# Designing a minibinder against a bacterial relaxase

The target is a bacterial relaxase, or possibly one domain of it.

Target sequence: MKTHTTNYKNTFIEVAEDSPVLQSEIPPLKRNRTLANIQYEMIAANPYKYSSDDVMFECFAIKNDISEVERSEARKEFFSKGQACFRSSALGKRYGFGIHHDAEGKVALYPVESTEYERFANDESVAHVKAMRTKRG

Starting binder sequence: GSSSSRSISELAEEIIEFLENGADDEELVRFYRALRELWAKSPEGRHLYFYARFAYEEEIDDLLEERERR

Predicted starting complex, target first:
């Protein structure tokens, strides 16, 4: 069986190189709940409880109205294909949050202006990657 | 590009390029409109649609809404 994962381990995803953001922003509530809203609400309230796979699937399940009885099958199908990773998330591209993945792949958010962000950004014991760019040149 | 309609496979390659190199506004709008024509026609299309929304939701919504204003 071939199963993909989006999980990083022991890795800090820093805000995008081209992000002008110096202060984090909670993703604003809009007419419809956005994927950034779901991610923020799930992770911010539950640091290190969920992996990135868990958050990605929850986003998918909510947006596609996947019923509780269908979730196990839908999750297998979802991860039978490669998925976007949190480097592409608006949390790091737009809203000024670093995303830490612990040794078990569980995630927590750190505002770019926080001292915790700075500690992770300078921590040589974790892998470092940046959120993906949004605009060409 | 080719003179024919784009396939889901071609669109999948294109968004990976966008994520690695960025995209200008016109590229993103054309990409998303092409994808919107295809997304409900196959599981692959629905998968790519979610992928694109995850990466570019706010950008796509703003650009499409602006261009759809009359």
């Amino acid at each position: 069986m071939k199963t993909h994962t989006t999980n990083y381990k022991n890795t800090f995803i820093e805000v995008a190189e081209d992000s002008p953001v110096l202060q984090s922003e909670i993703p604003p509530l809009k007419r419809n709940r956005t994927l950034a809203n779901i991610q923020y609400e799930m992770i911010a309230a539950n640091p290190y409880k969920y992996s990135s796979d868990d958050v990605m699937f929850e986003c998918f399940a909510i947006k596609n109205d996947i019923s509780e009885v269908e979730r196990s099958e839908a999750r297998k199908e979802f991860f039978s294909k490669g998925q976007a990773c949190f480097r592409s998330s608006a949390l790091g591209k737009r809203y000024g949050f670093g995303i830490h993945h612990d040794a078990e792949g569980k995630v927590a958010l750190y505002p770019v202006e926080s001292t915790e962000y700075e500690r992770f950004a300078n921590d040589e014991s974790v892998a470092h990657v940046k959120a993906m760019r949004t605009k060409r040149g | 590009g080719s003179s024919s309609s784009r396939s889901i496979s071609e669109l999948a390659e294109e968004i990976i390029e966008f994520l690695e190199n960025g995209a200008d506004d016109e590229e993103l709008v054309r990409f998303y409109r092409a994808l919107r024509e295809l997304w409900a026609k196959s599981p692959e299309g629905r998968h790519l649609y979610f992928y694109a929304r995850f990466a570019y939701e706010e950008e796509i919504d703003d650009l499409l809404e602006e261009r759809e204003r009359r």

All structures and outcomes here are computed, and none has been tested experimentally.

## Helix 3 and its neighbours

The first candidate swaps the binder's phenylalanine 54 to leucine and glutamate 59 to leucine. The predicted outcome is a loss of binding. In the starting design, Phe54 fills a patch that includes the target's Leu35, Gln39, Met56 and Ala84, while Glu59 rests against target Thr134. The candidate has no reliable placement, so its contacts cannot tell us which swap matters. The starting design remains the incumbent, the best design so far.

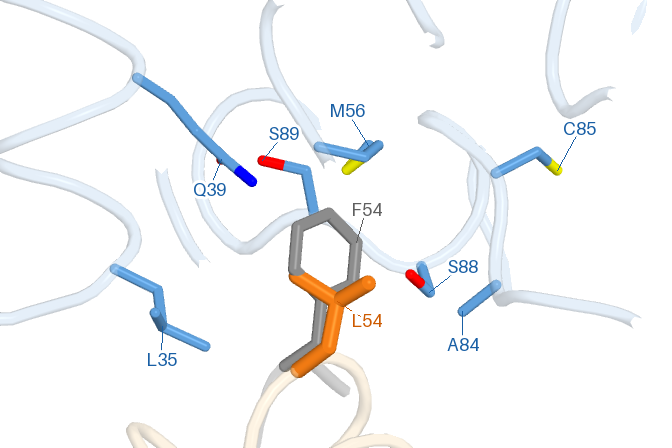
Phenylalanine 54 to leucine near target Leu35, Gln39, Met56 and Ala84, with the old side chain gray, the new one orange and target residues blue. The close-ups each come from a single predicted structure, whose polar contacts are dashed; the discussion ignores those that don't recur across predictions.

With tyrosine 51 to leucine and arginine 53 to aspartate, the binder ends up binding better in the prediction. Leu51 covers target Gln83 and Ala84 as tyrosine did, suggesting that an aromatic ring is unnecessary here. Asp53, like the arginine, only grazes target Leu35, and binder Phe54 trades target Ala84 for Ser88. These modest changes do not explain the gain. Both swaps enter the incumbent.

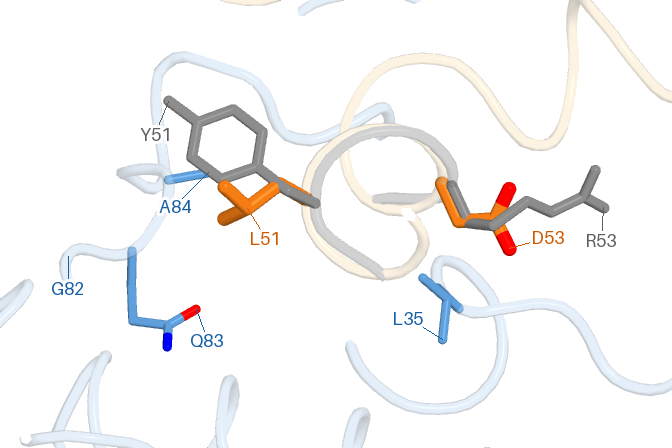
Tyrosine 51 to leucine and arginine 53 to aspartate, with target Leu35, Gln83 and Ala84.

For predicted binding, swapping leucine 19 to lysine and tyrosine 56 to glutamate is strongly detrimental. In the incumbent, Leu19 in helix 1 lies against target Met132, and Tyr56 in helix 3 against target Thr134. Charged groups are costly to bury, which may be why the candidate finds no convincing fit. It is discarded.

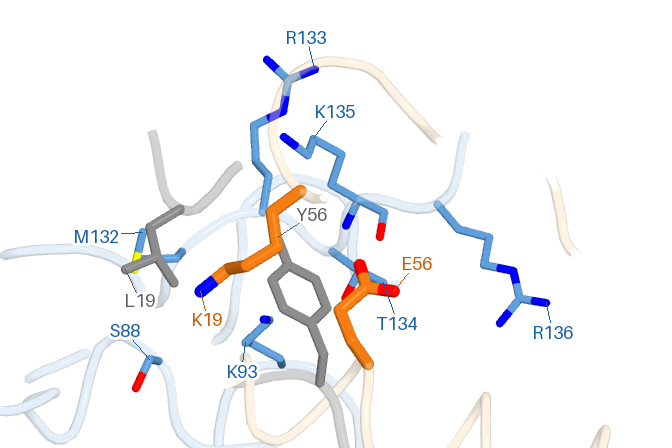
Leucine 19 to lysine and tyrosine 56 to glutamate, beside target Met132, Arg133 and Thr134.

Applied together, glutamate 17 to tyrosine, phenylalanine 54 to serine, tyrosine 56 to asparagine and glutamate 57 to asparagine are predicted to be very detrimental. The incumbent's Glu17 forms a salt bridge with target Arg136, while its Glu57 pairs with target Lys63 and hydrogen bonds to the backbone of target Leu35. The swaps remove both charges and shrink two aromatic contact residues to small polar ones. Any of this could account for the uncertain placement, and the incumbent stands.

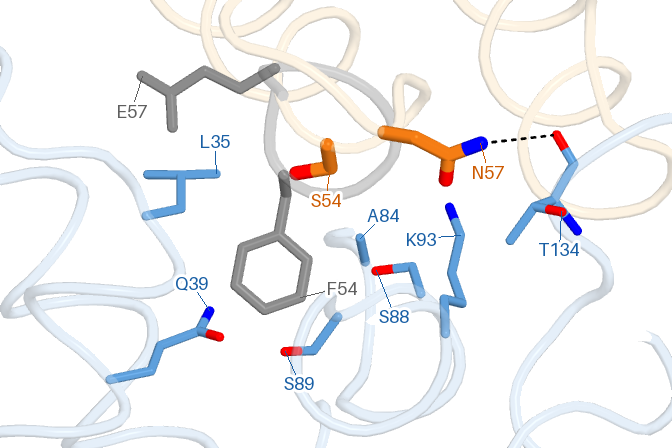
Phenylalanine 54 to serine and glutamate 57 to asparagine, near target Leu35, Gln39 and Ala84.

## The acidic end and the nonpolar face of helix 3

The next candidate swaps glutamate 58 to glycine and glutamate 59 to tryptophan, and the predicted outcome is weaker binding. Glu58 pairs with target Lys30 and hydrogen bonds to target Tyr95, whereas glycine offers only a backbone hydrogen bond to target Arg94. Trp59 leans on target Lys135 but gives up the glutamate's salt bridge with Arg94 and its contact with Thr134. Binder Glu17 also loses target Arg136. The new contacts apparently fail to repay these losses, and neither swap is kept.

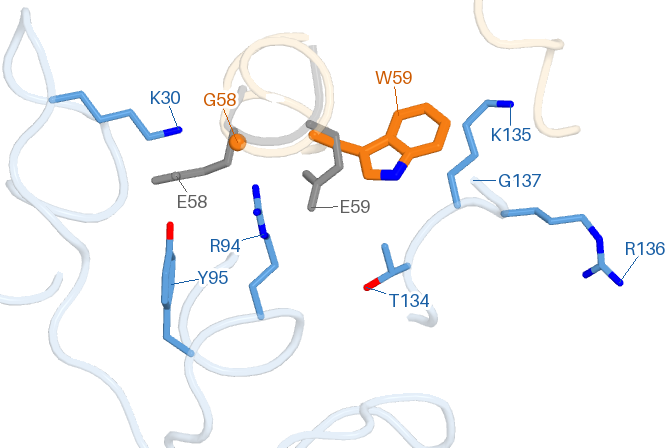
Glutamate 58 to glycine and glutamate 59 to tryptophan, with target Lys30, Arg94, Tyr95 and Lys135.

As for histidine 47 to arginine with phenylalanine 54 to isoleucine, the binder is expected to bind better. Arg47 preserves the histidine's packing against target Lys81 and its hydrogen bond to the backbone of target Gly82. Ile54 touches target Leu35 and Ala84, a smaller footprint than phenylalanine's, and binder Leu51 leaves target Gln83. The contacts offer no clear reason for the gain, but evidently position 54 need not be aromatic. This candidate becomes the incumbent.

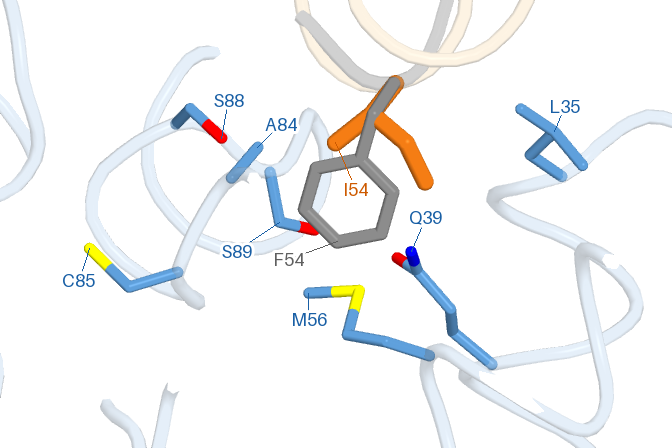
Phenylalanine 54 to isoleucine, among target Leu35, Gln39, Met56 and Ala84.

For modelled binding, the combination of phenylalanine 18 to glutamate, glutamate 57 to alanine, glutamate 58 to histidine and glutamate 59 to isoleucine is highly detrimental. Phe18 only brushes target Arg136, but the glutamates pair with target Lys63, Lys30 and Arg94, respectively. Stripping this acidic run from a basic surface plausibly explains why no dependable complex emerges. The incumbent is unchanged.

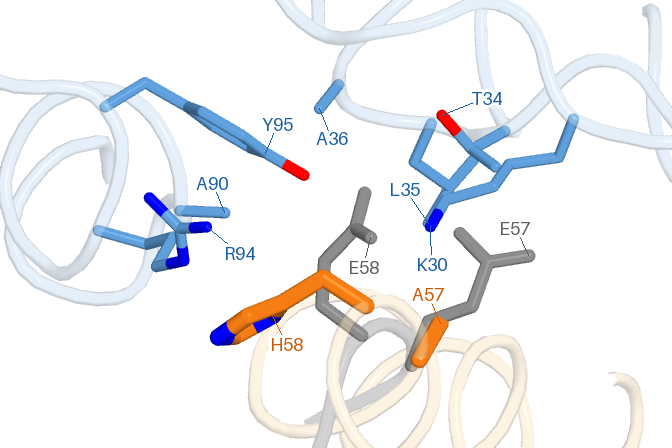
Glutamate 57 to alanine and glutamate 58 to histidine, near target Lys30, Thr34, Leu35 and Tyr95.

Applied to the incumbent, phenylalanine 18 to isoleucine and tyrosine 32 to phenylalanine are predicted to weaken binding. Ile18 loses the faint contact with target Arg136, and position 32, in helix 2, has no lasting target contact either way. Elsewhere, binder Asp62 loses a salt bridge with target Lys30, while binder Leu51 and Tyr56 gain contacts. This mixed picture leaves the loss unexplained, and the pair is dropped.

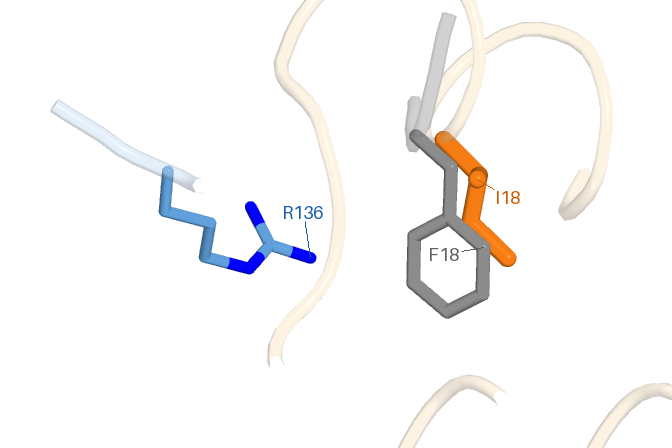
Phenylalanine 18 to isoleucine, beside target Arg136.

## The Phe60 pocket and nearby salt bridges

The predicted outcome of phenylalanine 50 to methionine with glutamate 59 to leucine is a large loss of binding. Binder Phe50 sits in a hydrophobic pocket formed by target Leu35, Cys59, Phe60 and Phe78. Flexible methionine may fill it less well than a flat ring, and Leu59 cannot pair with target Arg94. The candidate cannot be placed with confidence and is set aside.

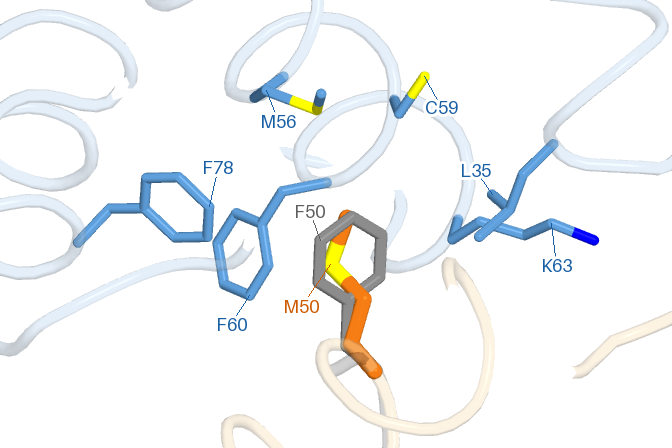
Phenylalanine 50 to methionine, with target Leu35, Cys59, Phe60 and Phe78.

With phenylalanine 50 to isoleucine and glutamate 57 to threonine, the binder ends up far worse in predicted binding. Isoleucine probably reaches less deeply into the same pocket, and threonine lacks the charge to pair with target Lys63. Both are also branched near the backbone, which tends to disfavor a helix. The binding mode is unresolved, and the incumbent stays.

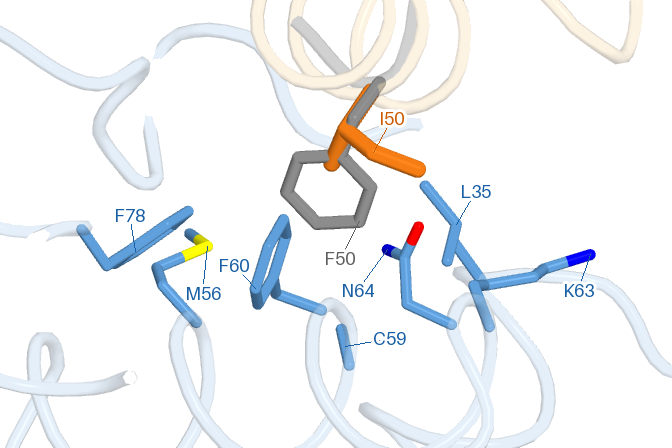
Phenylalanine 50 to isoleucine, facing target Leu35, Cys59, Phe60 and Phe78.

For expected binding, a candidate with glutamate 17 to aspartate, asparagine 21 to leucine, glutamate 27 to arginine and glutamate 57 to aspartate is severely detrimental. The incumbent's Glu17 and Glu27 both pair with target Arg136, and its Asn21 skims the same tail of the target. Arg27 would bring a like charge toward Arg136, while the shorter aspartates may fall short of Arg136 and Lys63. With no trustworthy placement, these remain inferences. None of the swaps is kept.

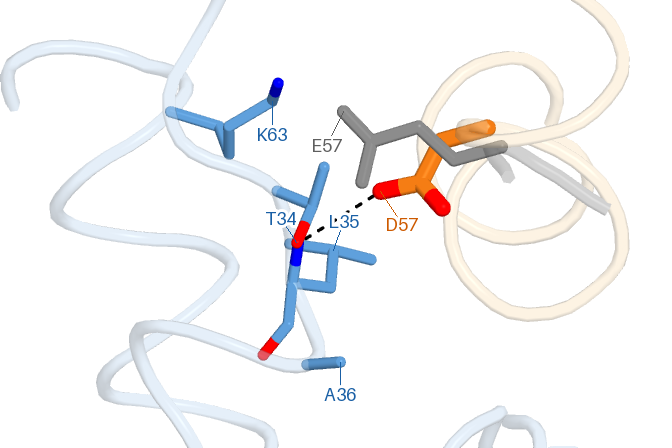
Glutamate 57 to aspartate, near target Thr34, Leu35 and Lys63.

## Outlying positions, the Tyr95 patch and the target's tail

Applied to the incumbent, serine 9 to aspartate, phenylalanine 18 to isoleucine, phenylalanine 31 to isoleucine and alanine 40 to glycine are predicted to benefit binding. Only position 18 reaches the target, grazing Arg136 before and after. Binder Leu51 and Tyr56 pick up target Gln83 and Thr134, while binder Leu19 loosens from target Met132 and binder Arg47 nears the like charge of target Lys81. The effect may be indirect, through the packing of the binder's helices. Notice that Ile18 also appears in an earlier losing candidate, so it cannot simply take the credit. All four swaps join the incumbent.

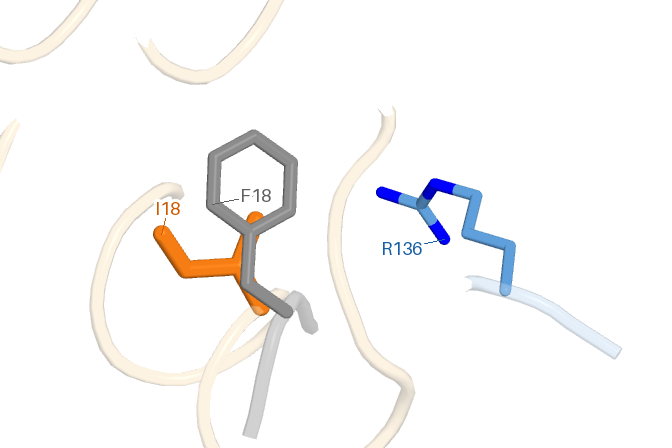
Phenylalanine 18 to isoleucine, next to target Arg136.

The computed outcome of isoleucine 18 to glutamine with glutamate 58 to tryptophan is a steep loss of binding. Gln18 makes no persistent target contact. Trp58 lies against target Ala90 and Arg94, but forfeits the glutamate's salt bridge with Arg94 and hydrogen bond to Tyr95. Contacts with the target's tail also rearrange, with binder Glu17 losing Arg136 and binder Asp25 moving from Lys135 to Arg136. Bulk seems a poor substitute for these polar interactions, and the incumbent holds.

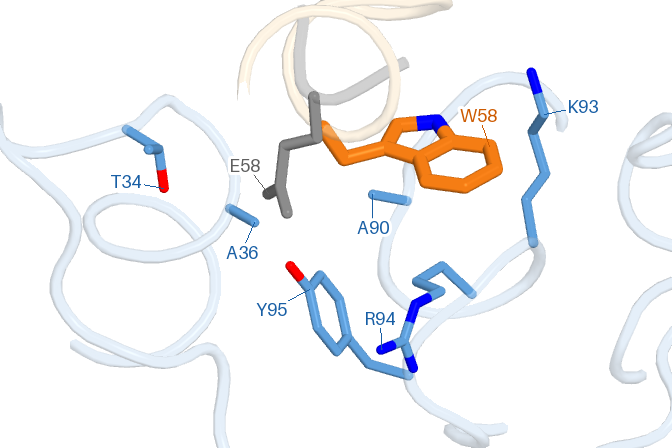
Glutamate 58 to tryptophan, with target Ala90, Arg94 and Tyr95.

As for leucine 19 to tyrosine, phenylalanine 50 to tyrosine, glutamate 57 to tyrosine and glutamate 58 to aspartate, the binder is predicted to bind far worse. Leu19 has only marginal contact with the target, but the other positions are closely engaged. Tyr50 would push a hydroxyl into the nonpolar pocket, Tyr57 cannot form the salt bridge with target Lys63, and Asp58 has less reach toward target Arg94. No credible arrangement emerges to separate these effects, and the candidate is dropped.

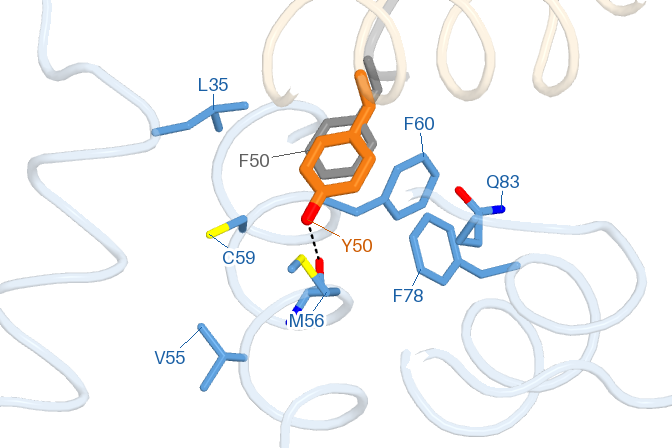
Phenylalanine 50 to tyrosine, among target Leu35, Cys59, Phe60 and Phe78.

For predicted binding, glycine 22 to alanine with glutamate 58 to aspartate is strongly detrimental. Asp58 keeps the hydrogen bond to target Tyr95 but loses the salt bridge with Arg94. Ala22 loses the glycine's light contact with the target's tail, perhaps because this binder loop needs glycine's flexibility. The whole binder shifts: its Glu17 and Glu27 release target Arg136, and its Ala23 loses a backbone hydrogen bond with target Thr134. Either swap could be responsible, and neither is retained.

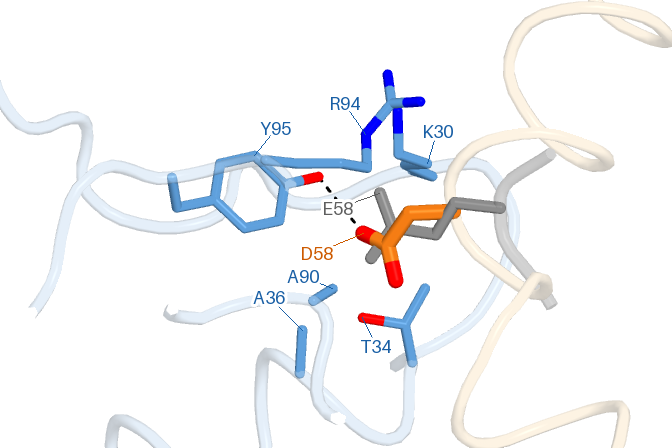
Glutamate 58 to aspartate, near target Lys30, Arg94 and Tyr95.

Applied to the incumbent, alanine 12 to leucine and glutamate 59 to tyrosine are predicted to be beneficial. Position 12, in helix 1, stays clear of the target. Tyr59 gives up the salt bridge with target Arg94 but packs against Thr134 and Lys135 and hydrogen bonds to Lys135. Binder Ala23 and Tyr56 gain hydrogen bonds to the tail's backbone, although binder Glu44 loses its pairing with target Lys81. A closer grip on the tail may explain the gain, though Leu12 could contribute indirectly. Both swaps are kept.

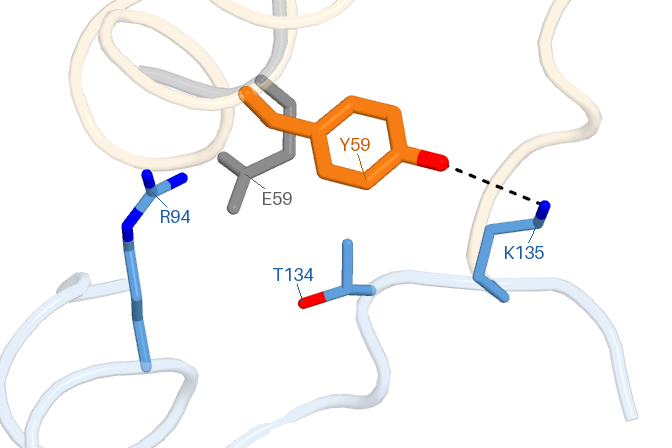
Glutamate 59 to tyrosine, with target Arg94, Thr134 and Lys135.

## The whole interface

This incumbent is the best design overall, with a confidently modelled interface and far better predicted binding than the start. It carries Asp9, Leu12, Ile18, Ile31, Gly40, Arg47, Leu51, Asp53, Ile54 and Tyr59.

Final binder sequence: GSSSSRSIDELLEEIIEILENGADDEELVRIYRALRELWGKSPEGRRLYFLADIAYEEYIDDLLEERERR

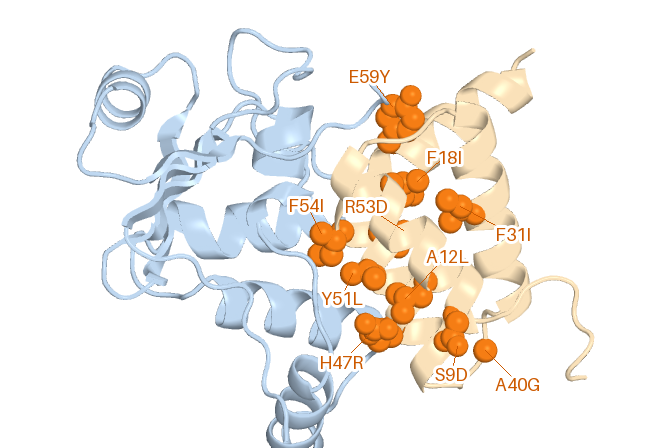
The final complex, with the target pale blue, the binder pale orange and side chains that differ from the start as orange spheres.

Every candidate combines swaps, so preferences at single positions are inferred. The predictions favor a hydrophobic centre on helix 3, with Phe50 in the target pocket of Leu35, Cys59, Phe60 and Phe78, and aliphatic Leu51 and Ile54 over target Ala84. Binder Arg46 and Arg47 add hydrogen bonds to target Asn64 and the backbone of target Gly82.

Around this centre, they favor acids facing the target's basic residues: Glu57 toward Lys63, Glu58 toward Lys30 and Tyr95, and Asp62 toward Arg94. The target's tail is held by binder Glu17, Asp24 and Glu27 at Arg136, by Asp25 at Lys135, and by the backbone of Ala23. Tyrosines at binder positions 56 and 59 supply both packing and hydrogen bonds there.

The predictions argue against replacing Phe50 or Tyr56, shortening or neutralizing Glu57 and Glu58, disturbing the Gly22 loop, or facing target Arg136 with a positive charge. At position 59, purely hydrophobic side chains and tryptophan appear only in losing candidates, and the favored design has tyrosine.